Biochemist: The site on SepF, a cell division protein from Mycoplasmatota, mixes greasy aromatic rings with charged side chains across helices and strands. How does a binder cover the rings while satisfying the polar groups beside them?

The target is: MAKNKKAFDRVEFVLFNDDIDVLKTADKLLEGRPLIVNFEEFDKIEANKILTFLSGVIYALDGEIEQIQDKIFLFATKEDYKDGSLRKFVREHKE

Our starting nanobody, numbered sequentially along its chain, is: EVQLQASGGGLVQAGGSLRLSCAASGSIFSIFSMAWYRQSPGKERELVAKSSASSTKYADSVKGRFTISNDAAKNTVDLQMNSLKPEDTAVYYCNAYVVPDRGETLRLEEVWGQGTQVTVSS

Folding the sequences together gives this model.
Amino acid sequence: MAKNKKAFDRVEFVLFNDDIDVLKTADKLLEGRPLIVNFEEFDKIEANKILTFLSGVIYALDGEIEQIQDKIFLFATKEDYKDGSLRKFVREHKE
Amino acid sequence: EVQLQASGGGLVQAGGSLRLSCAASGSIFSIFSMAWYRQSPGKERELVAKSSASSTKYADSVKGRFTISNDAAKNTVDLQMNSLKPEDTAVYYCNAYVVPDRGETLRLEEVWGQGTQVTVSS
């Protein structure tokens, strides 16, 4: 059994395109996986639809969405933020 | 596994120029960001410049003198250092956040290169 020590080490990266299943992405969040999601291949309207759906999922998990860069978002729970590793990554890349 | 190789350091007189280069090798799905850090003796490592998809950052002390640029086709990042000062003397480290191509789960990983010495004589 592999055991991640920091939340950042458990983060999965998702480059959204037409082949990516939104429901399977939501399942990763439900399983406790923090996600960095990149919507660069989508226009703003389509990206916002997916963001809105995943926002509901992360809200139910007592989590947050943080925009890191244009079209790049971090989905994580408040528990995931406790060890500081995600906050460090956001500080280094935000803006 | 992904590795970073830095090169281009050396000795230069104040007012001179150097170009550092960093190449990422290995099986790479994508590069999230690449950066240059530096560390002088007795000081903490500090960011010099960072390049990512939508932003570029520079330390205040190098702004206007240094330019970071990347080449996505070669997975390289360069640091053009102009108007060098003795205070720029340090070991320079390449840093990247990468997504290795392992065929299954994609994860961001932080990777550091070996340092390269830059010495600016007055």
């Amino acid at each position: 059994m592999a055991k991640n020590k920091k939340a950042f080490d458990r983060v999965e990266f998702v480059l959204f395109n037409d082949d990516i299943d939104v429901l399977k992405t939501a399942d990763k969040l439900l399983e406790g996986r923090p996600l960095i999601v990149n919507f660069e291949e989508f226009d703003k309207i389509e990206a916002n639809k997916i963001l809105t759906f995943l926002s509901g999922v992360i809200y139910a998990l007592d989590g947050e969405i943080e925009q890191i860069q244009d079209k790049i978002f971090l989905f994580a729970t408040k528990e995931d933020y406790k060890d500081g590793s995600l906050r460090k990554f956001v500080r280094e890349h935000k803006e | 596994e992904v590795q970073l190789q830095a090169s281009g350091g050396g000795l230069v007189q104040a007012g001179g120029s150097l170009r550092l280069s960093c190449a990422a090798s290995g099986s790479i799905f994508s590069i999230f960001s690449m950066a240059w850090y530096r560390q002088s003796p007795g000081k903490e490592r500090e960011l010099v410049a960072k390049s990512s998809a939508s932003s570029t950052k520079y330390a205040d002390s190098v702004k206007g003198r240094f330019t970071i640029s990347n080449d996505a086709a070669k997975n390289t990042v360069d640091l053009q250092m102009n108007s060098l000062k003795p205070e720029d003397t340090a070991v320079y480290y390449c840093n990247a956040y990468v997504v290795p191509d392992r065929g299954e789960t994609l994860r961001l990983e932080e990777v550091w290169g070996q340092g390269t010495q830059v010495t600016v004589s007055s």

Structural biologist: The structures and the changes in binding are all predicted, not measured. Each mutant is built on the best design so far and compared with it. The residues that change are the binder's, and those they touch are the target's.

Biochemist: Is Thr105 to Phe an upgrade?

Structural biologist: Thr105, in CDR3, rests against Glu12. The prediction is a downgrade. Phe keeps that contact and reaches Arg33, and polar contacts appear elsewhere, so the contacts don't explain the loss.

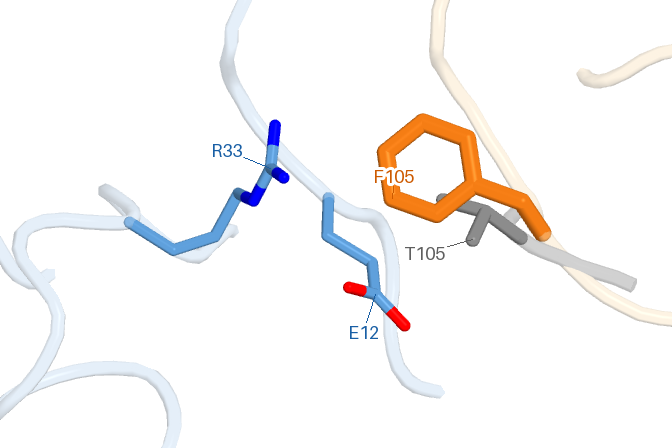
Thr105 to Phe near Glu12 and Arg33, with the old side chain gray, the new one orange and target residues blue. These views use one predicted model apiece and draw its polar contacts as dashes; only those that persist from model to model count as bonds in the text.

Biochemist: What happens if we go with Ser33 to Pro?

Structural biologist: Ser33, in CDR1, hydrogen-bonds to His93. Predicted binding gets much weaker, and no reliable pose emerges. Proline has no hydroxyl and constrains the backbone; either could matter.

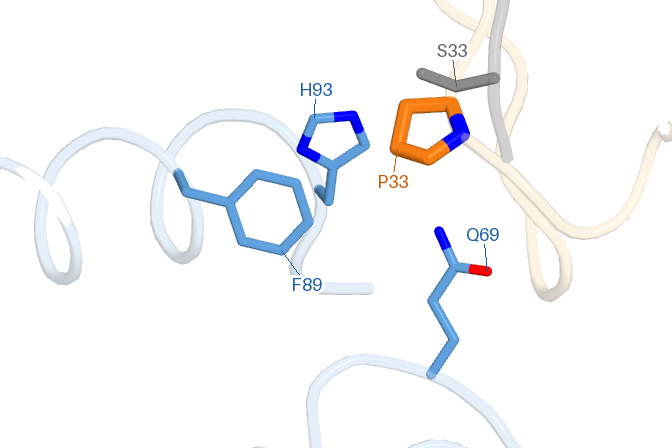
Ser33 to Pro, overlaid on the earlier pose, with Gln69, Phe89 and His93.

Biochemist: What do Tyr97 to His and Val99 to Ala do together?

Structural biologist: Both are in CDR3. Tyr97 lies against Phe8, Phe89 and His93 and hydrogen-bonds to Glu92, while Val99 touches Phe13. The pair greatly weakens predicted binding, leaving the pose uncertain. Smaller side chains probably cover the aromatic patch poorly, though I can't separate their effects.

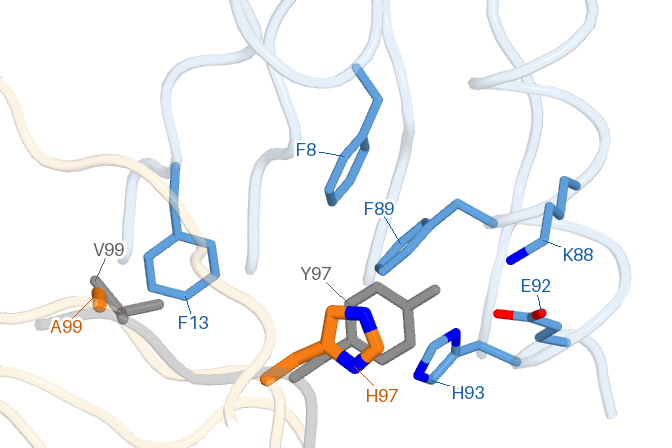
Tyr97 to His and Val99 to Ala, with Phe8, Phe13, Phe89, Glu92 and His93.

Biochemist: Does Ser33 to Leu tend to improve or spoil binding?

Structural biologist: This replaces the same hydrogen-bond partner of His93. It is predicted to spoil binding badly, again without a dependable pose. Leu and Pro both lack the hydroxyl, suggesting that a small polar residue belongs here.

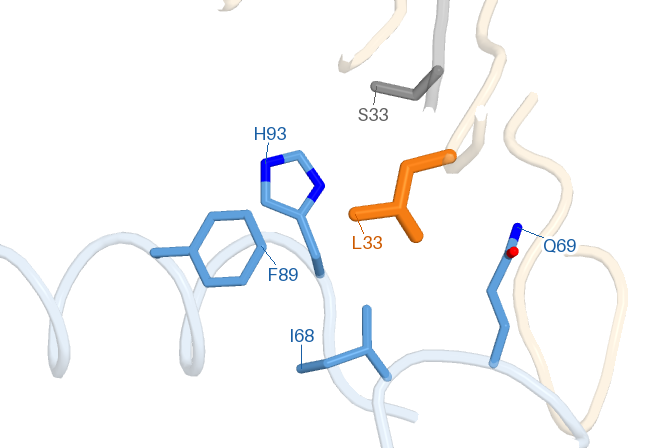
Ser33 to Leu, with Ile68, Gln69, Phe89 and His93.

Biochemist: Is Leu108 to Ile an upgrade?

Structural biologist: Leu108, in CDR3, nestles among Phe8, Phe13 and Phe89. Yes, a predicted upgrade, and we keep it. Ile holds those contacts and adds Ile36, while the binder's Tyr97 gains a hydrogen bond to Lys88. Branching nearer the backbone seems to fit this hydrophobic patch better.

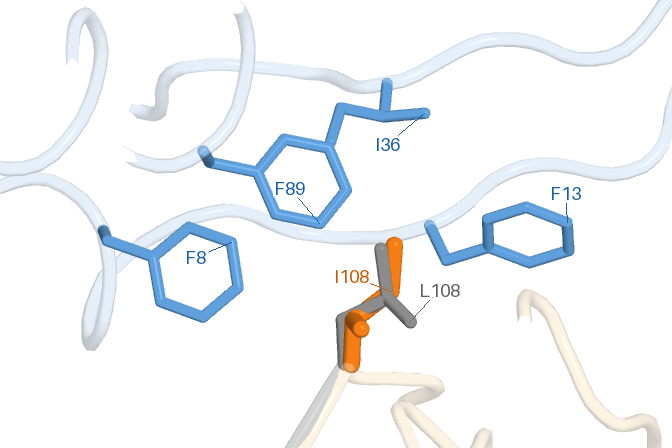
Leu108 to Ile, with Phe8, Phe13, Ile36 and Phe89.

Biochemist: What happens with Phe32 to Val plus Glu110 to Trp?

Structural biologist: Phe32, in CDR1, contacts Gln69, Ile72, Phe89 and His93; Glu110, in CDR3, sits near the like-charged Glu92. Modelled binding gets far weaker, with no trustworthy pose. Losing the ring may leave a gap, but the bulky Trp could also be responsible.

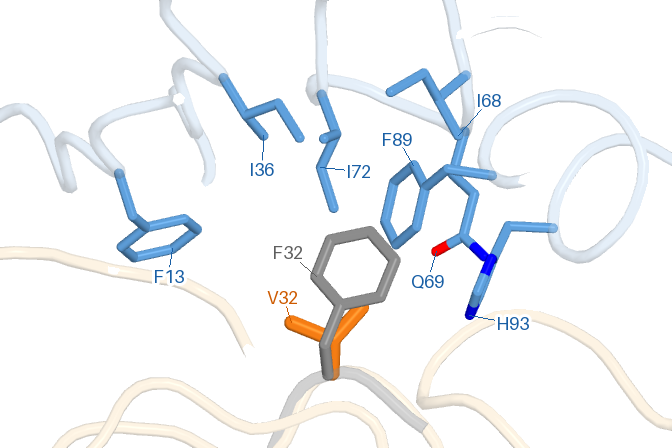
Phe32 to Val, overlaid on the earlier pose, with Gln69, Ile72, Phe89 and His93.

Biochemist: What does Lys50 to Asn do?

Structural biologist: Lys50, in CDR2, forms a salt bridge with Glu92 and hydrogen-bonds to its backbone. The change weakens predicted binding. Asn only grazes Glu92 and His93, presumably because it lacks lysine's reach and charge.

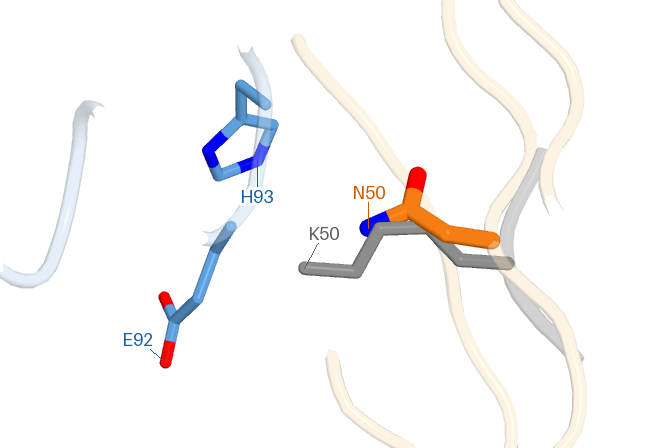
Lys50 to Asn, with Glu92 and His93.

Biochemist: Does Arg107 to Lys help or hurt?

Structural biologist: Arg107, in CDR3, hydrogen-bonds to the Asp9 backbone, near the positive Lys5 and Arg33. It seems to do neither in the prediction, so Arg stays. Lys keeps the bond and remains close to Arg33, which may explain the tie.

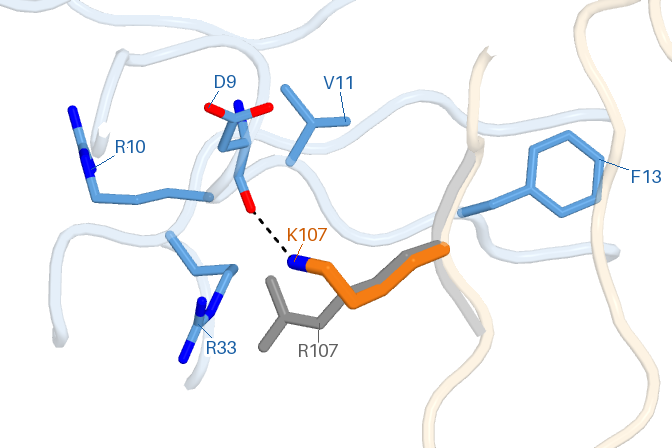
Arg107 to Lys, with Asp9, Arg10 and Arg33.

Biochemist: Is Ser30 to Arg with Ala53 to Pro an upgrade?

Structural biologist: Neither Ser30 in CDR1 nor Ala53 in CDR2 makes a lasting contact. Yes, the pair is a predicted upgrade, and both carry forward. Arg forms a salt bridge with Glu40, and Pro settles against Gln69 and Ile72. The binder's Ser54 gains hydrogen bonds to Gln69 and Asp70, while its Ser52 and Lys57 lose bonds to Gln69 and Lys94, respectively. Either change, or both, could account for the gain.

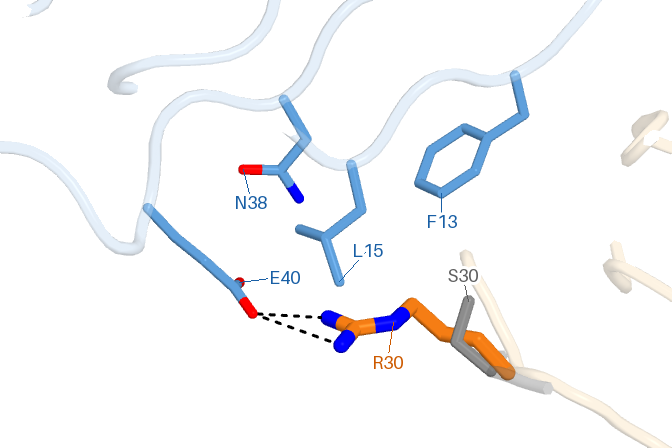
Ser30 to Arg, with Phe13, Leu15, Asn38 and Glu40.

Biochemist: What happens if we go with Thr105 to Leu?

Structural biologist: Thr105 still leans on Glu12. Predicted binding gets weaker. Leu touches Glu12 too, but the binder's Ser55 loses its hydrogen bond to Gln69. Since Phe also fared worse, this charged surface may prefer a small polar neighbor.

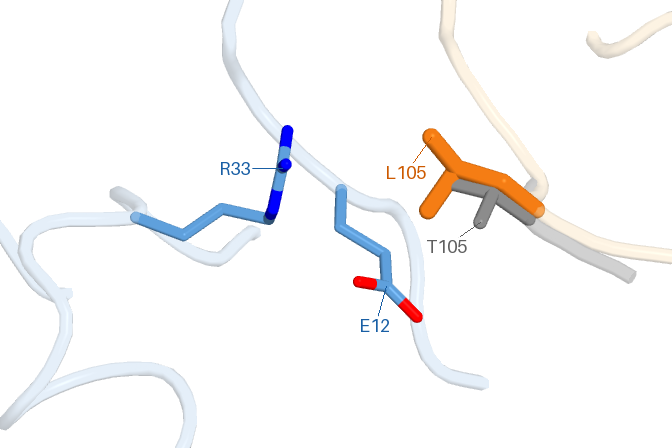
Thr105 to Leu, with Glu12 and Arg33.

Biochemist: What do Thr56 to Ile and Ile108 to Gln do?

Structural biologist: Thr56, in CDR2, has no regular partner, while Ile108 touches Phe8, Phe13, Ile36 and Phe89. Together they weaken modelled binding. Ile56 finds no partner either, Gln108 loses Phe8 and Phe13, and CDR1 loses some packing. A polar amide in that greasy patch is the likelier cause, though it isn't isolated.

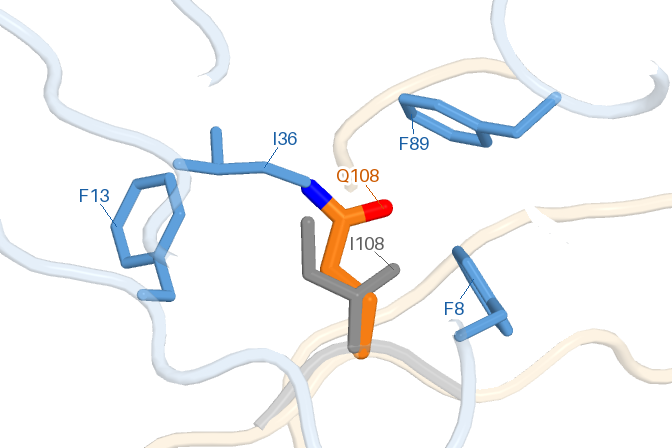
Ile108 to Gln, with Phe8, Phe13, Ile36 and Phe89.

Biochemist: Does Lys57 to Tyr with Leu106 to Tyr improve or spoil things?

Structural biologist: Lys57, in CDR2, hydrogen-bonds to the Glu92 backbone and touches Glu95. Leu106, in CDR3, lies against Phe13 and pairs with it backbone to backbone. The combination is predicted to spoil binding severely. Tyr106 keeps both interactions, but Tyr57 loses hold of the target, and the binder's Ser54 and Ser55 give up hydrogen bonds. That points toward position 57.

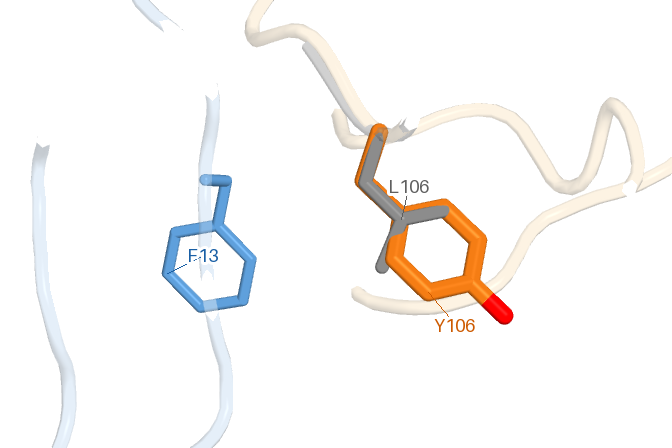
Leu106 to Tyr, with Phe13.

Biochemist: Is Ser54 to Lys with Tyr97 to Phe an upgrade?

Structural biologist: Ser54, in CDR2, hydrogen-bonds to Gln69 and the Asp70 backbone. Besides packing, Tyr97 bonds to Lys88 and Glu92. No, a large predicted downgrade. Phe keeps the aromatic contacts but neither bond, Lys merely brushes Asp70 and Glu95, and the binder's Pro53 loses its packing. Both missing hydroxyls plausibly contribute.

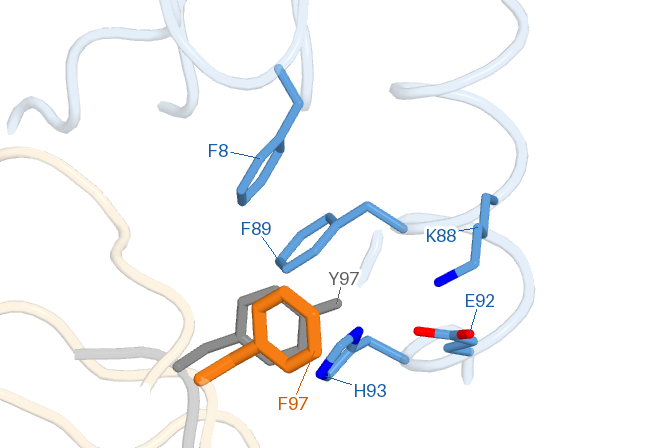
Tyr97 to Phe, with Phe8, Lys88, Phe89, Glu92 and His93.

Biochemist: What happens with Leu106 to Phe?

Structural biologist: Leu106 meets Phe13 through both side chain and backbone. Predicted binding is roughly unchanged, so Leu stays. Phe preserves both interactions, and the larger ring apparently adds little.

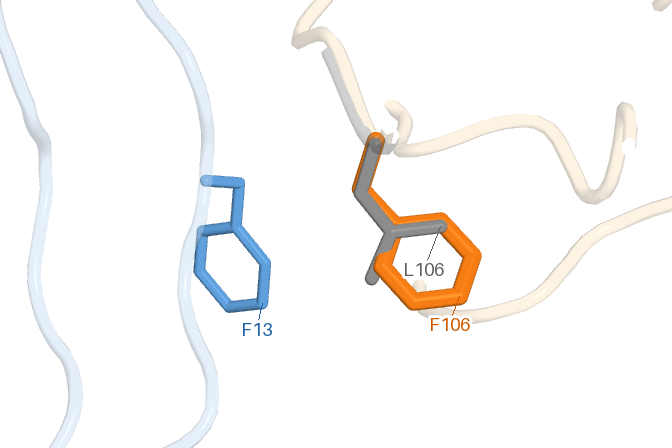
Leu106 to Phe, with Phe13.

Biochemist: What does Val99 to Ile do?

Structural biologist: Val99 sits against Phe13. The change strengthens predicted binding and joins the best design so far. Ile touches the same ring, and the binder's Lys50 now packs against His93. The extra carbon probably makes a snugger fit.

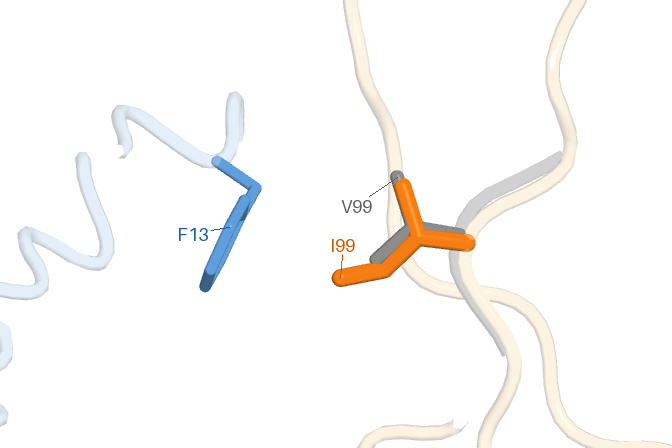
Val99 to Ile, with Phe13.

Biochemist: Does Pro53 to Ala with Tyr97 to Trp help or hurt?

Structural biologist: Pro53 rests on Gln69 and Ile72, and Tyr97 spans Phe8, Phe89 and His93 while bonding to Lys88 and Glu92. The pair is predicted to hurt. Ala loses proline's contacts, and Trp keeps the aromatic packing and the Glu92 bond but not the one to Lys88. Either loss could be responsible.

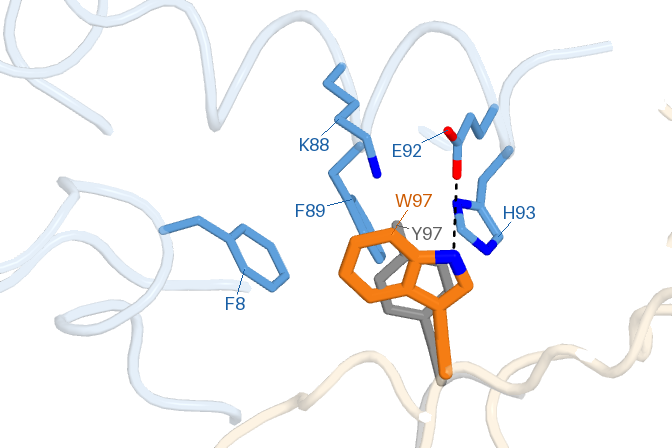
Tyr97 to Trp, with Phe8, Lys88, Phe89, Glu92 and His93.

Biochemist: Is Leu106 to Tyr an upgrade by itself?

Structural biologist: Leu106 still has its packing and backbone pairing with Phe13. No, more of a predicted sidegrade, so Leu remains. Tyr keeps both, suggesting that the backbone matters more than the exact side chain. It also implicates Lys57 to Tyr in the earlier loss, although the background now includes Ile99.

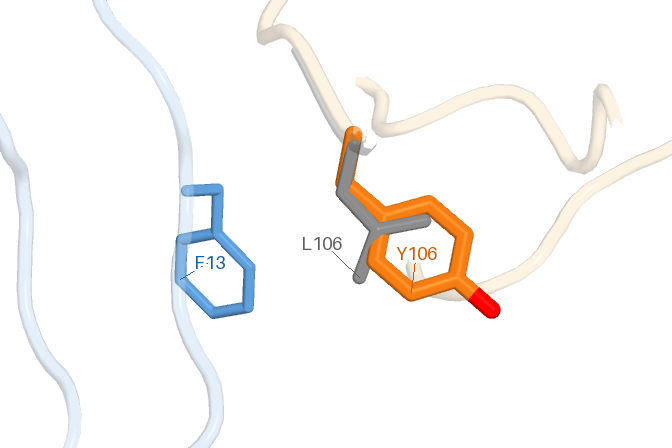
Leu106 to Tyr, with Phe13.

Biochemist: Which design is best overall?

Structural biologist: The one combining Ser30 to Arg, Ala53 to Pro, Val99 to Ile and Leu108 to Ile. It is predicted to bind far better than the start, with a confidently modelled interface.

Its sequence is: EVQLQASGGGLVQAGGSLRLSCAASGSIFRIFSMAWYRQSPGKERELVAKSSPSSTKYADSVKGRFTISNDAAKNTVDLQMNSLKPEDTAVYYCNAYVIPDRGETLRIEEVWGQGTQVTVSS

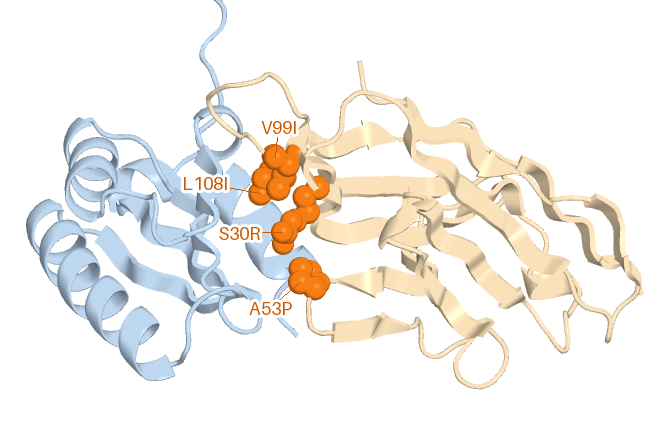
The final complex, with the target pale blue, the binder pale orange and side chains that differ from the start as orange spheres.

Biochemist: So what does this target want from a binder?

Structural biologist: The predictions favor close hydrophobic packing over its Phe8, Phe13, Ile36, Ile72 and Phe89, supplied by the binder's Phe32, Tyr97, Ile99 and Ile108. Tyr97 also offers a hydroxyl to the target's Lys88 and Glu92.

Around that core, they favor small polar residues at binder positions 33, 54 and 105, lysines at 50 and 57 toward the target's acidic end, and Arg30 together with Pro53. The support for positions 30, 32, 53, 54, 57 and 97 comes from paired changes, so it is less certain. Position 106 pairs with the target's backbone and accepts Leu, Phe or Tyr, while 107 accepts Arg or Lys.

They argue against shrinking the core side chains, putting a polar group at 108, shortening Lys50, or trading the interface hydroxyls for greasy bulk.